Student: The target is an inhibitor I9 domain-containing protein from leotiomyceta fungi, and the binder is an antibody Fv.

Target: MPLYNVTLKKDSPPEELEKAKQQATEKGGTIKHEYSLIKGFTVEYPEDSVLSLEANEHVHVEQDGEVRTQA

Starting design: VH: QVQLQESGPGLVKPSETLSLTCTVSGGSMNKPRLVYTWIRQSPGKGLEWIGHITASGMTYYNPSLKSRLTISIDTSKTQFSLKLSSVTAADTAIYYCVRVHAKGDEAIWGQGTMVTVSS VL: DIQMTQSPSSLSASVGDRVTITCQASQDIKNYLNWYQQKPGKAPKLLIYDASSLQTGVPSRFSGSGSGTDFTFTISSLQPEDIATYFCQHLVNGTSAFGGGTKVEIK

Predicted structure:
């Protein structure tokens, strides 16, 4: 199950992170962690949902290292 | 295999600026999920978070130090730095640089460097 | 600012004893609390994140519990290699602070 890290870009409105989180869950993602050190979250998708979130002018999207979270 | 190493002068005179660099080896510094942190430790105050910076340059500072503090990052050199102006004996401590994953499930610490503020 | 009150400041226990350390936050920090172990001359090592999640490779005798303002760290059966100072750390709203630490010794 791929994990993605979504973080708010510098100077972006906080509500854009909430929009990204809603979009992630609407596209079948499960929120695994919400960050406290920076504005962001980790989301898990089913393997066949590879086109679920994309970076935009407000958020970074990057695939997490599955080695660290594989169980 | 990622390693962090602090460098800078071990002795700083009162009223001058303390300046340290952390060099990160074995990995890149351009991932938005990673946070680059300075923490210090003294016998009188224990562990004290100084501040942190993201790959994009967003800074977060301890309010008690903010007026004297600058944290910078240079991802092309895989380094981040600390400047603390107008130091006093209260700033004598072991300074650690730390890489933290925003999820909180990983922290990689440097070995620490002792900085003494003395005339 | 959020203050972390950690107790006790030191304790002495026998091998096999259950050891309990507490941290109290001055405000609600949900579960954003870490526990660190520091051995003399070494940098701190992360043991527990998110109040109760064990870091990879940390023995199961270590555990954490709590949420909100009251947090507990437990060593279920103290071992000789657990001699160290233990610290809690909050991480809330882009800031962080540490508790005063608890020095654990074998008597």

What is the site like?

Tutor: It spans several strands and neighboring loops. Numbering runs sequentially along each chain; antibody residues are marked heavy or light, and all others are the target's. The structures are modeled, so every binding effect is a prediction, not a measurement.

Student: Heavy Arg33 touches Asn5 and salt-bridges Glu62; light Leu91 touches Ser36 and Leu37. Would heavy R33K with light L91G be a gain or a loss?

Tutor: A predicted loss, with no reliable docking arrangement. Glycine may loosen the loop and leave Leu37 uncovered, but either substitution could be responsible. The starting antibody remains the working design.

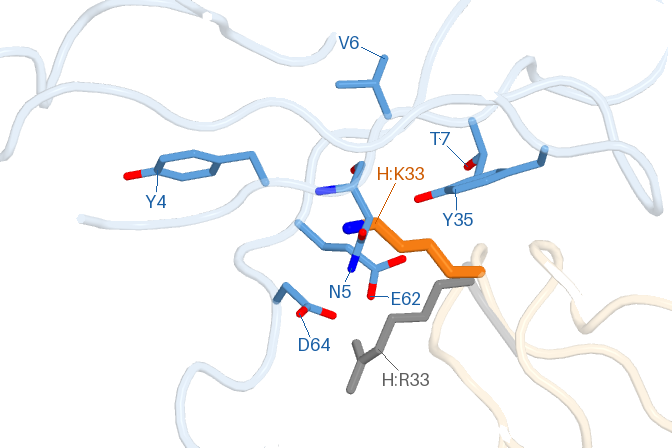
Heavy R33K, overlaid on the starting pose near Asn5 and Glu62, with the old side chain gray, the new orange and target residues blue. Here and below, any dashes link polar atoms that lie close in one sampled model; the discussion ignores those that don't recur across predictions.

Student: Heavy Pro32 touches His60 and Glu62, heavy Lys103 contacts His33, Thr42 and Asp64, and light Gly94 bonds to Ser36's backbone. Would heavy P32I/K103R with light G94D hold more firmly?

Tutor: No, about as firmly, by prediction. Heavy Ile32 packs more broadly and light Asp94 salt-bridges Lys39, but the pose shifts and heavy Arg103 keeps only His33. Gains and losses may cancel.

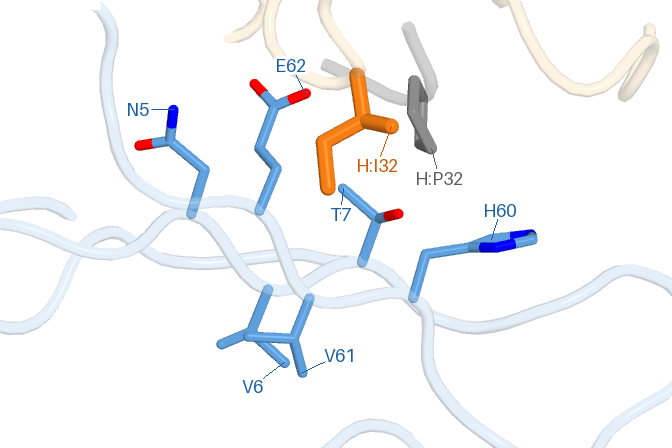
Heavy P32I with Asn5 to Thr7 and His60 to Glu62.

Student: Heavy Lys31 grazes Glu62. Where does K31A land relative to the working design?

Tutor: On par, as modeled. Alanine grazes it too, suggesting lysine contributes little here.

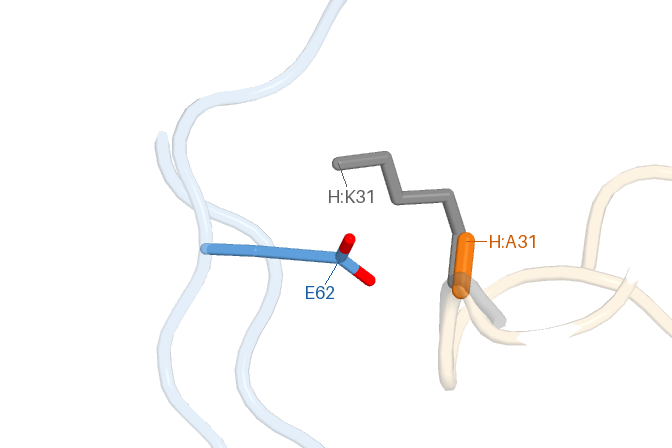
Heavy K31A beside Glu62.

Student: Heavy Pro32 still rests on His60 and Glu62, and light Val92 skims Ser36. Gain, loss or no change from heavy P32I with light V92Y?

Tutor: A predicted gain, and both carry forward. Heavy Ile32 covers Asn5 to Thr7 and His60 to Glu62, and its backbone hydrogen-bonds to Glu62. Isoleucine offers a branched surface and the amide hydrogen that proline lacks. Light Tyr92 still only skims Ser36, so isoleucine is the likelier contributor, though it is not isolated.

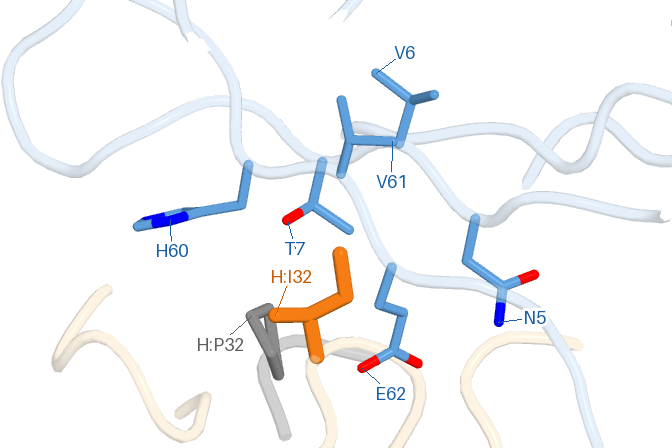
Heavy P32I against Asn5 to Thr7 and His60 to Glu62.

Student: Heavy Arg33 now touches Asn5 and Val67 and salt-bridges Glu62. Is R33V a gain or a loss?

Tutor: A computed gain, and it stays. Valine packs on Asn5 and Tyr35, while heavy Glu106 picks up Arg68. Compact packing against an aromatic ring apparently outweighs the salt bridge.

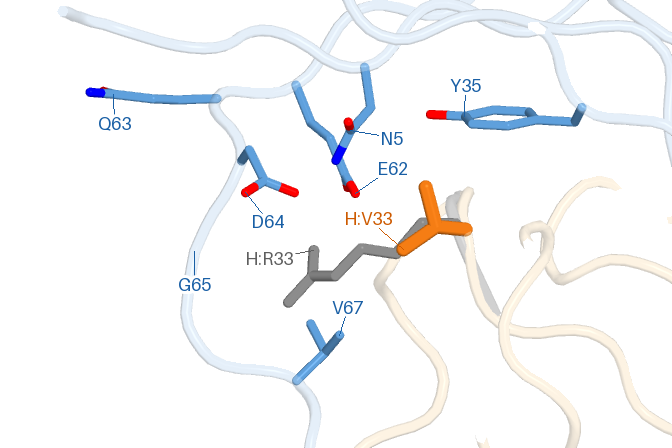
Heavy R33V near Asn5, Tyr35 and Glu62.

Student: Heavy Ser56 touches His60, heavy Met58 brushes Leu8 and Lys39, and light Leu91 contacts Ser36 and Leu37. Would heavy S56T/M58D with light L91I tighten the hold?

Tutor: Yes, in the prediction, and all three join the working design. Heavy Thr56 hydrogen-bonds to His60, heavy Asp58 meets Lys10, and light Ile91 adds a backbone bond to Leu37. An acid suits a lysine neighbor and branching may steady the loops, but the credit cannot be divided.

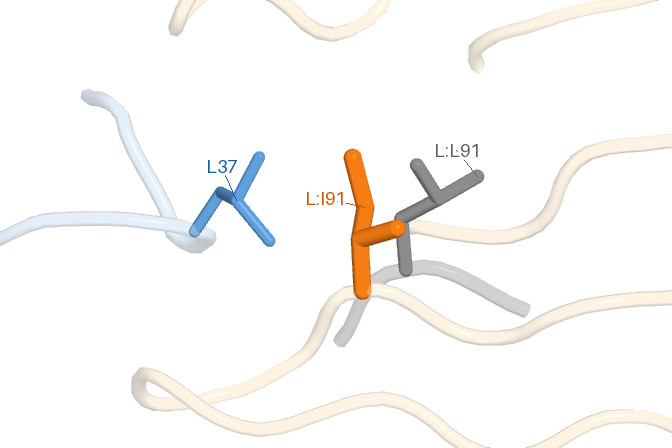
Light L91I beside Leu37.

Student: Heavy Val35 touches Leu37 and Ile38, heavy Val100 touches Leu37, and heavy Lys103 lies on His33 and Tyr35 near Arg68. Where does V35K/V100I/K103R land?

Tutor: Far below the working design, by prediction, and without a trustworthy pose. I suspect the charge introduced against hydrophobic Leu37 and Ile38, though the other substitutions may contribute.

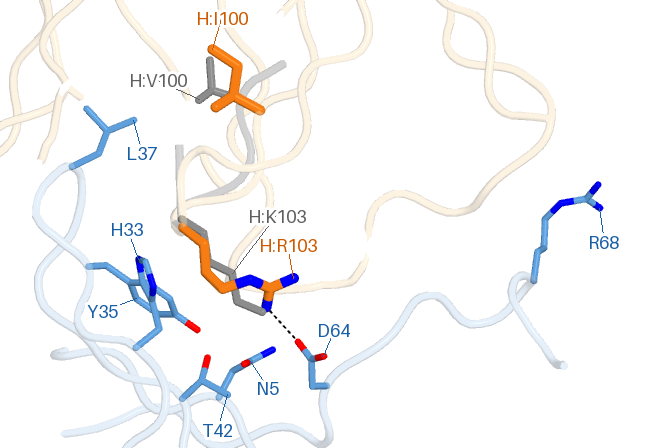
Heavy K103R and V100I with His33, Tyr35, Leu37 and Arg68.

Student: Light Thr95 hardly reaches Leu37. Gain, loss or no change from T95S?

Tutor: No predicted change. Serine is equally peripheral, so the missing methyl probably matters little.

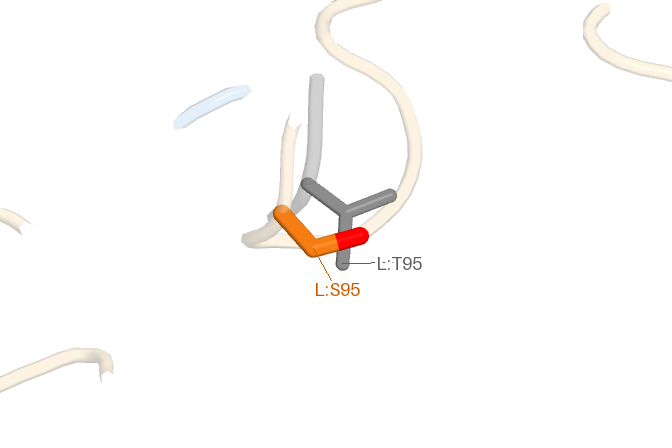
Light T95S, with no target residue near enough to draw.

Student: Light Gly94 bonds backbone to backbone with Ser36. Would G94S help or hurt?

Tutor: Neither, as modeled. That bond survives, presumably because it needs no particular side chain, although light Ile91 loses its own bond to Ser36.

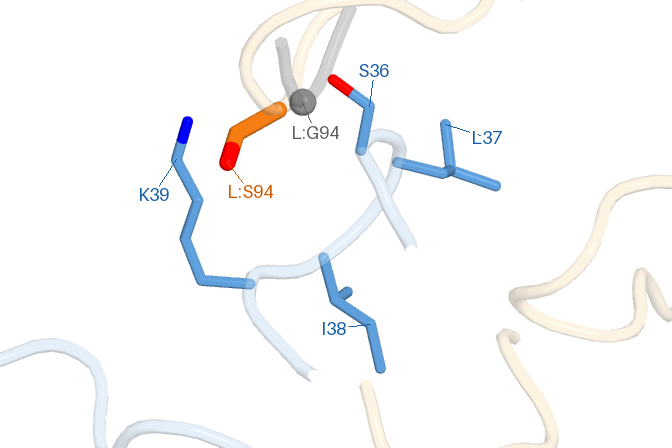
Light G94S beside Ser36 to Lys39.

Student: Heavy Leu34 packs against Val67, heavy Arg99 bonds to Val67's backbone, and heavy Ala107 has no lasting contact. Would L34F/R99S/A107V grip more firmly?

Tutor: No, less firmly, the prediction says. Heavy Phe34 meets Gln70 instead, while heavy Ser99 and heavy Val107 make no stable contact. Releasing Val67 may be the cost, along with heavy Val35 leaving Ile38.

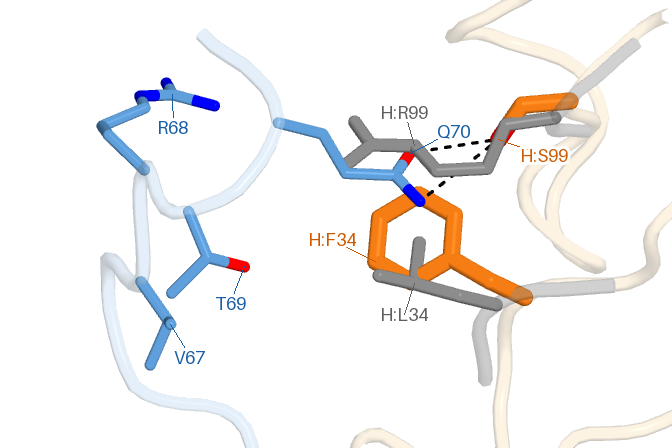
Heavy L34F and R99S near Val67 to Gln70.

Student: Heavy Lys31 now touches Glu62 and Val67 and bonds to Gln63's backbone. Where does K31S land?

Tutor: Level with the working design, by prediction. Serine hydrogen-bonds to Glu62, perhaps an even trade at a position that has also tolerated alanine.

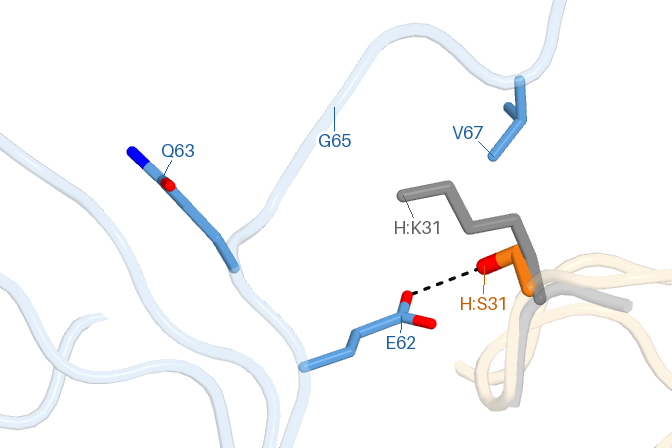
Heavy K31S near Glu62, Gln63 and Val67.

Student: Heavy Asp58 touches Lys10, and heavy Lys103 touches His33 and Tyr35. Gain, loss or no change from D58W/K103I?

Tutor: No computed change. Tryptophan spreads across Leu8 to Lys10 and isoleucine keeps lysine's packing partners, but hydrogen bonds to His60 and Gln63 disappear, possibly offsetting the extra coverage.

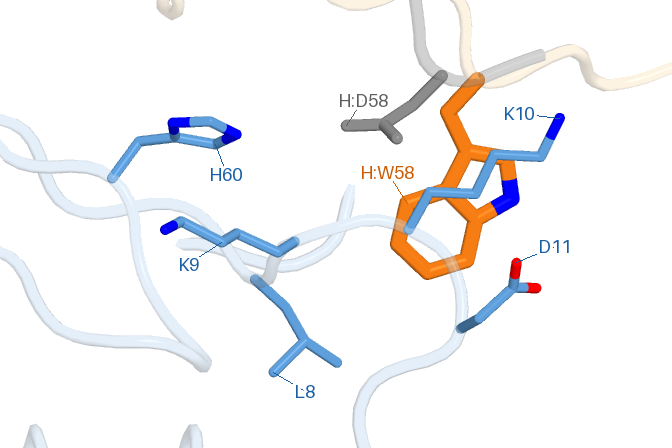
Heavy D58W beside Leu8, Lys9 and Lys10.

Student: Heavy Thr56 packs on and hydrogen-bonds to His60. Is T56Q a gain or a loss?

Tutor: Neither, in the model. Glutamine keeps the packing without the bond, so that bond seems dispensable.

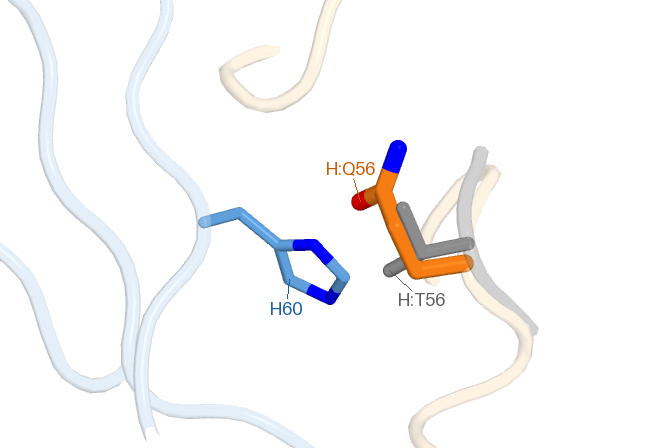
Heavy T56Q beside His60.

Student: Heavy Ala102 sits against Tyr35 and Ile38. Would A102K hold the target more firmly?

Tutor: No, it is predicted to hold far less firmly. Lysine hydrogen-bonds to Asn5 and Thr42 and salt-bridges Asp64, yet loses Ile38, while heavy Lys103 loses Tyr35. A long, charged side chain probably disrupts a snug hydrophobic fit, and the new bonds do not compensate.

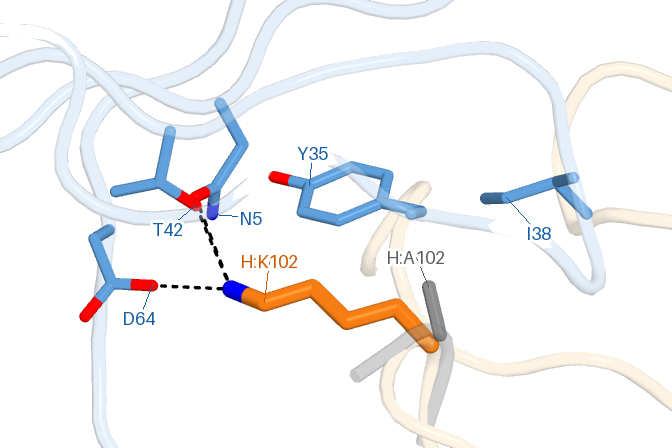
Heavy A102K among Asn5, Tyr35, Ile38, Thr42 and Asp64.

Student: Heavy Thr56 bonds to His60, heavy Asp105 salt-bridges Arg68, and light Tyr92 skims Ser36. Where does heavy T56S/D105Y with light Y92I land?

Tutor: Below the working design, as computed. Heavy Ser56 only packs on His60, heavy Tyr105 merely brushes His33, and light Ile92 stays marginal. Since the His60 bond seems dispensable, likelier causes are the lost salt bridge or the Ser36 bonds lost by light Ile91 and light Asn93.

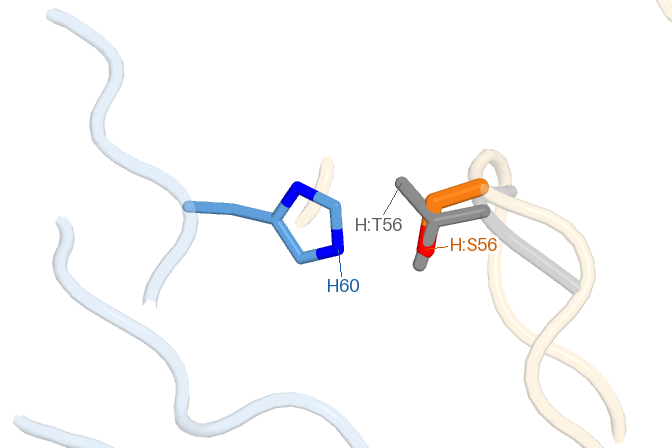
Heavy T56S beside His60.

Student: Heavy Lys31 contacts Glu62, Gln63 and Val67, heavy Val35 contacts Leu37 and Ile38, and heavy Thr59 grazes Lys10. Gain, loss or no change from K31L/V35W/T59Q?

Tutor: A large predicted loss. Leucine touches Glu62 and Glu66, tryptophan keeps valine's partners, and glutamine still grazes Lys10. But heavy Ile32 leaves Asn5 and Val61, so tryptophan's bulk may be displacing the loop. Both candidates enlarging heavy Val35 fare badly, though neither isolates it.

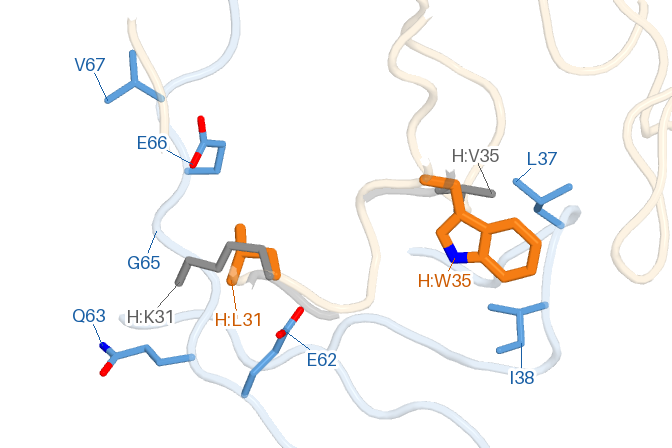
Heavy K31L and V35W with Leu37, Ile38, Glu62 and Glu66.

Student: Heavy Lys103 touches His33 and Tyr35, heavy Glu106 touches Arg68, and light Gly94 bonds to Ser36. Would heavy K103Y/E106Y with light G94Q help or hurt?

Tutor: Neither, by prediction. Heavy Tyr103 adds a Thr42 hydrogen bond and Arg68 packing, and light Gln94 reaches Ile38 and Lys39. Heavy Tyr106 gives up Arg68 and just brushes Gln70, which may cancel the benefit.

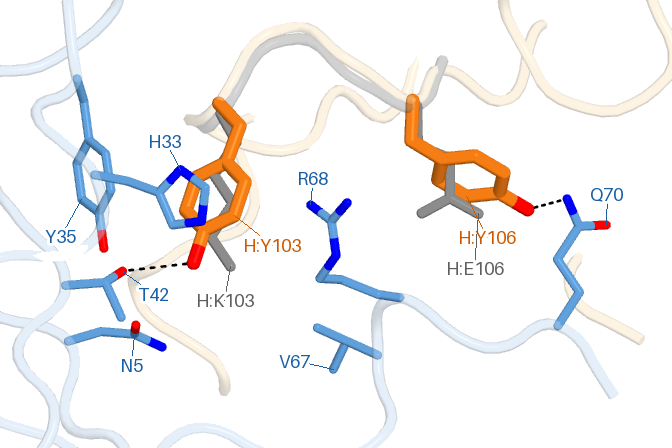
Heavy K103Y and E106Y near His33, Thr42, Arg68 and Gln70.

Student: Heavy His52 packs on Leu37 and bonds to its backbone, heavy His101 touches Arg68, and heavy Lys103 rests on His33 and Tyr35, near Arg68's like charge. Would H52F/H101N/K103R hold more firmly?

Tutor: Yes, more firmly in the prediction, and all three stay. Phenylalanine covers both Leu37 and Ile38, while asparagine has no lasting contact. Arginine keeps lysine's packing, hydrogen-bonds to Asn5 and Thr42, and salt-bridges Asp64. Its broad guanidinium suits that polar cluster, but earlier candidates containing it bring no gain, so any benefit probably depends on its neighbors.

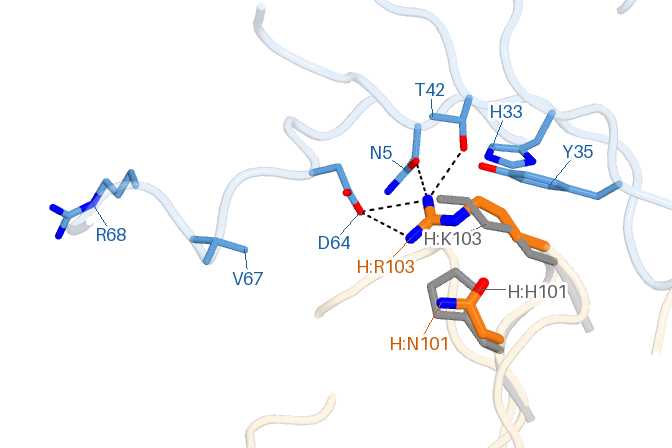
Heavy K103R and H101N near Asn5, Thr42, Asp64 and Arg68.

Student: Which design is best overall?

Tutor: That one, carrying heavy P32I/R33V/H52F/S56T/M58D/H101N/K103R and light L91I/V92Y. Its predicted binding is far better than the start's, with a confidently modeled interface.

Final design: VH: QVQLQESGPGLVKPSETLSLTCTVSGGSMNKIVLVYTWIRQSPGKGLEWIGFITATGDTYYNPSLKSRLTISIDTSKTQFSLKLSSVTAADTAIYYCVRVNARGDEAIWGQGTMVTVSS VL: DIQMTQSPSSLSASVGDRVTITCQASQDIKNYLNWYQQKPGKAPKLLIYDASSLQTGVPSRFSGSGSGTDFTFTISSLQPEDIATYFCQHIYNGTSAFGGGTKVEIK

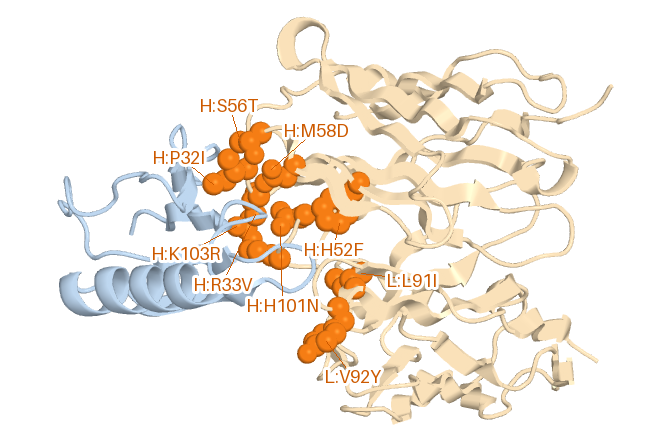
The whole final complex, with the target pale blue, the binder pale orange and side chains differing from the start as orange spheres.

Student: So what does this target want from a binder?

Tutor: The predictions favor branched hydrophobic residues on its strands: heavy Ile32 across Asn5 to Thr7 and His60 to Glu62, and heavy Val33 against Asn5 and Tyr35, both with backbone bonds to Glu62. Around Leu37 and Ile38, they favor fitted nonpolar side chains: small at heavy 35 and 102, aromatic at heavy 52, branched at light 91. Light 91, 93 and 94 bind Ser36 through their backbones, and heavy Arg103 can bridge Asn5, Thr42 and Asp64.

Heavy 31 and 56 and light 94 and 95 look tolerant. The predictions argue most clearly against lysine at heavy 102 and, less certainly, against bulk or charge at heavy 35, glycine at light 91, and removing heavy Arg99 or heavy Asp105. They favor preserving the close hydrophobic fit over adding polar bonds at its expense.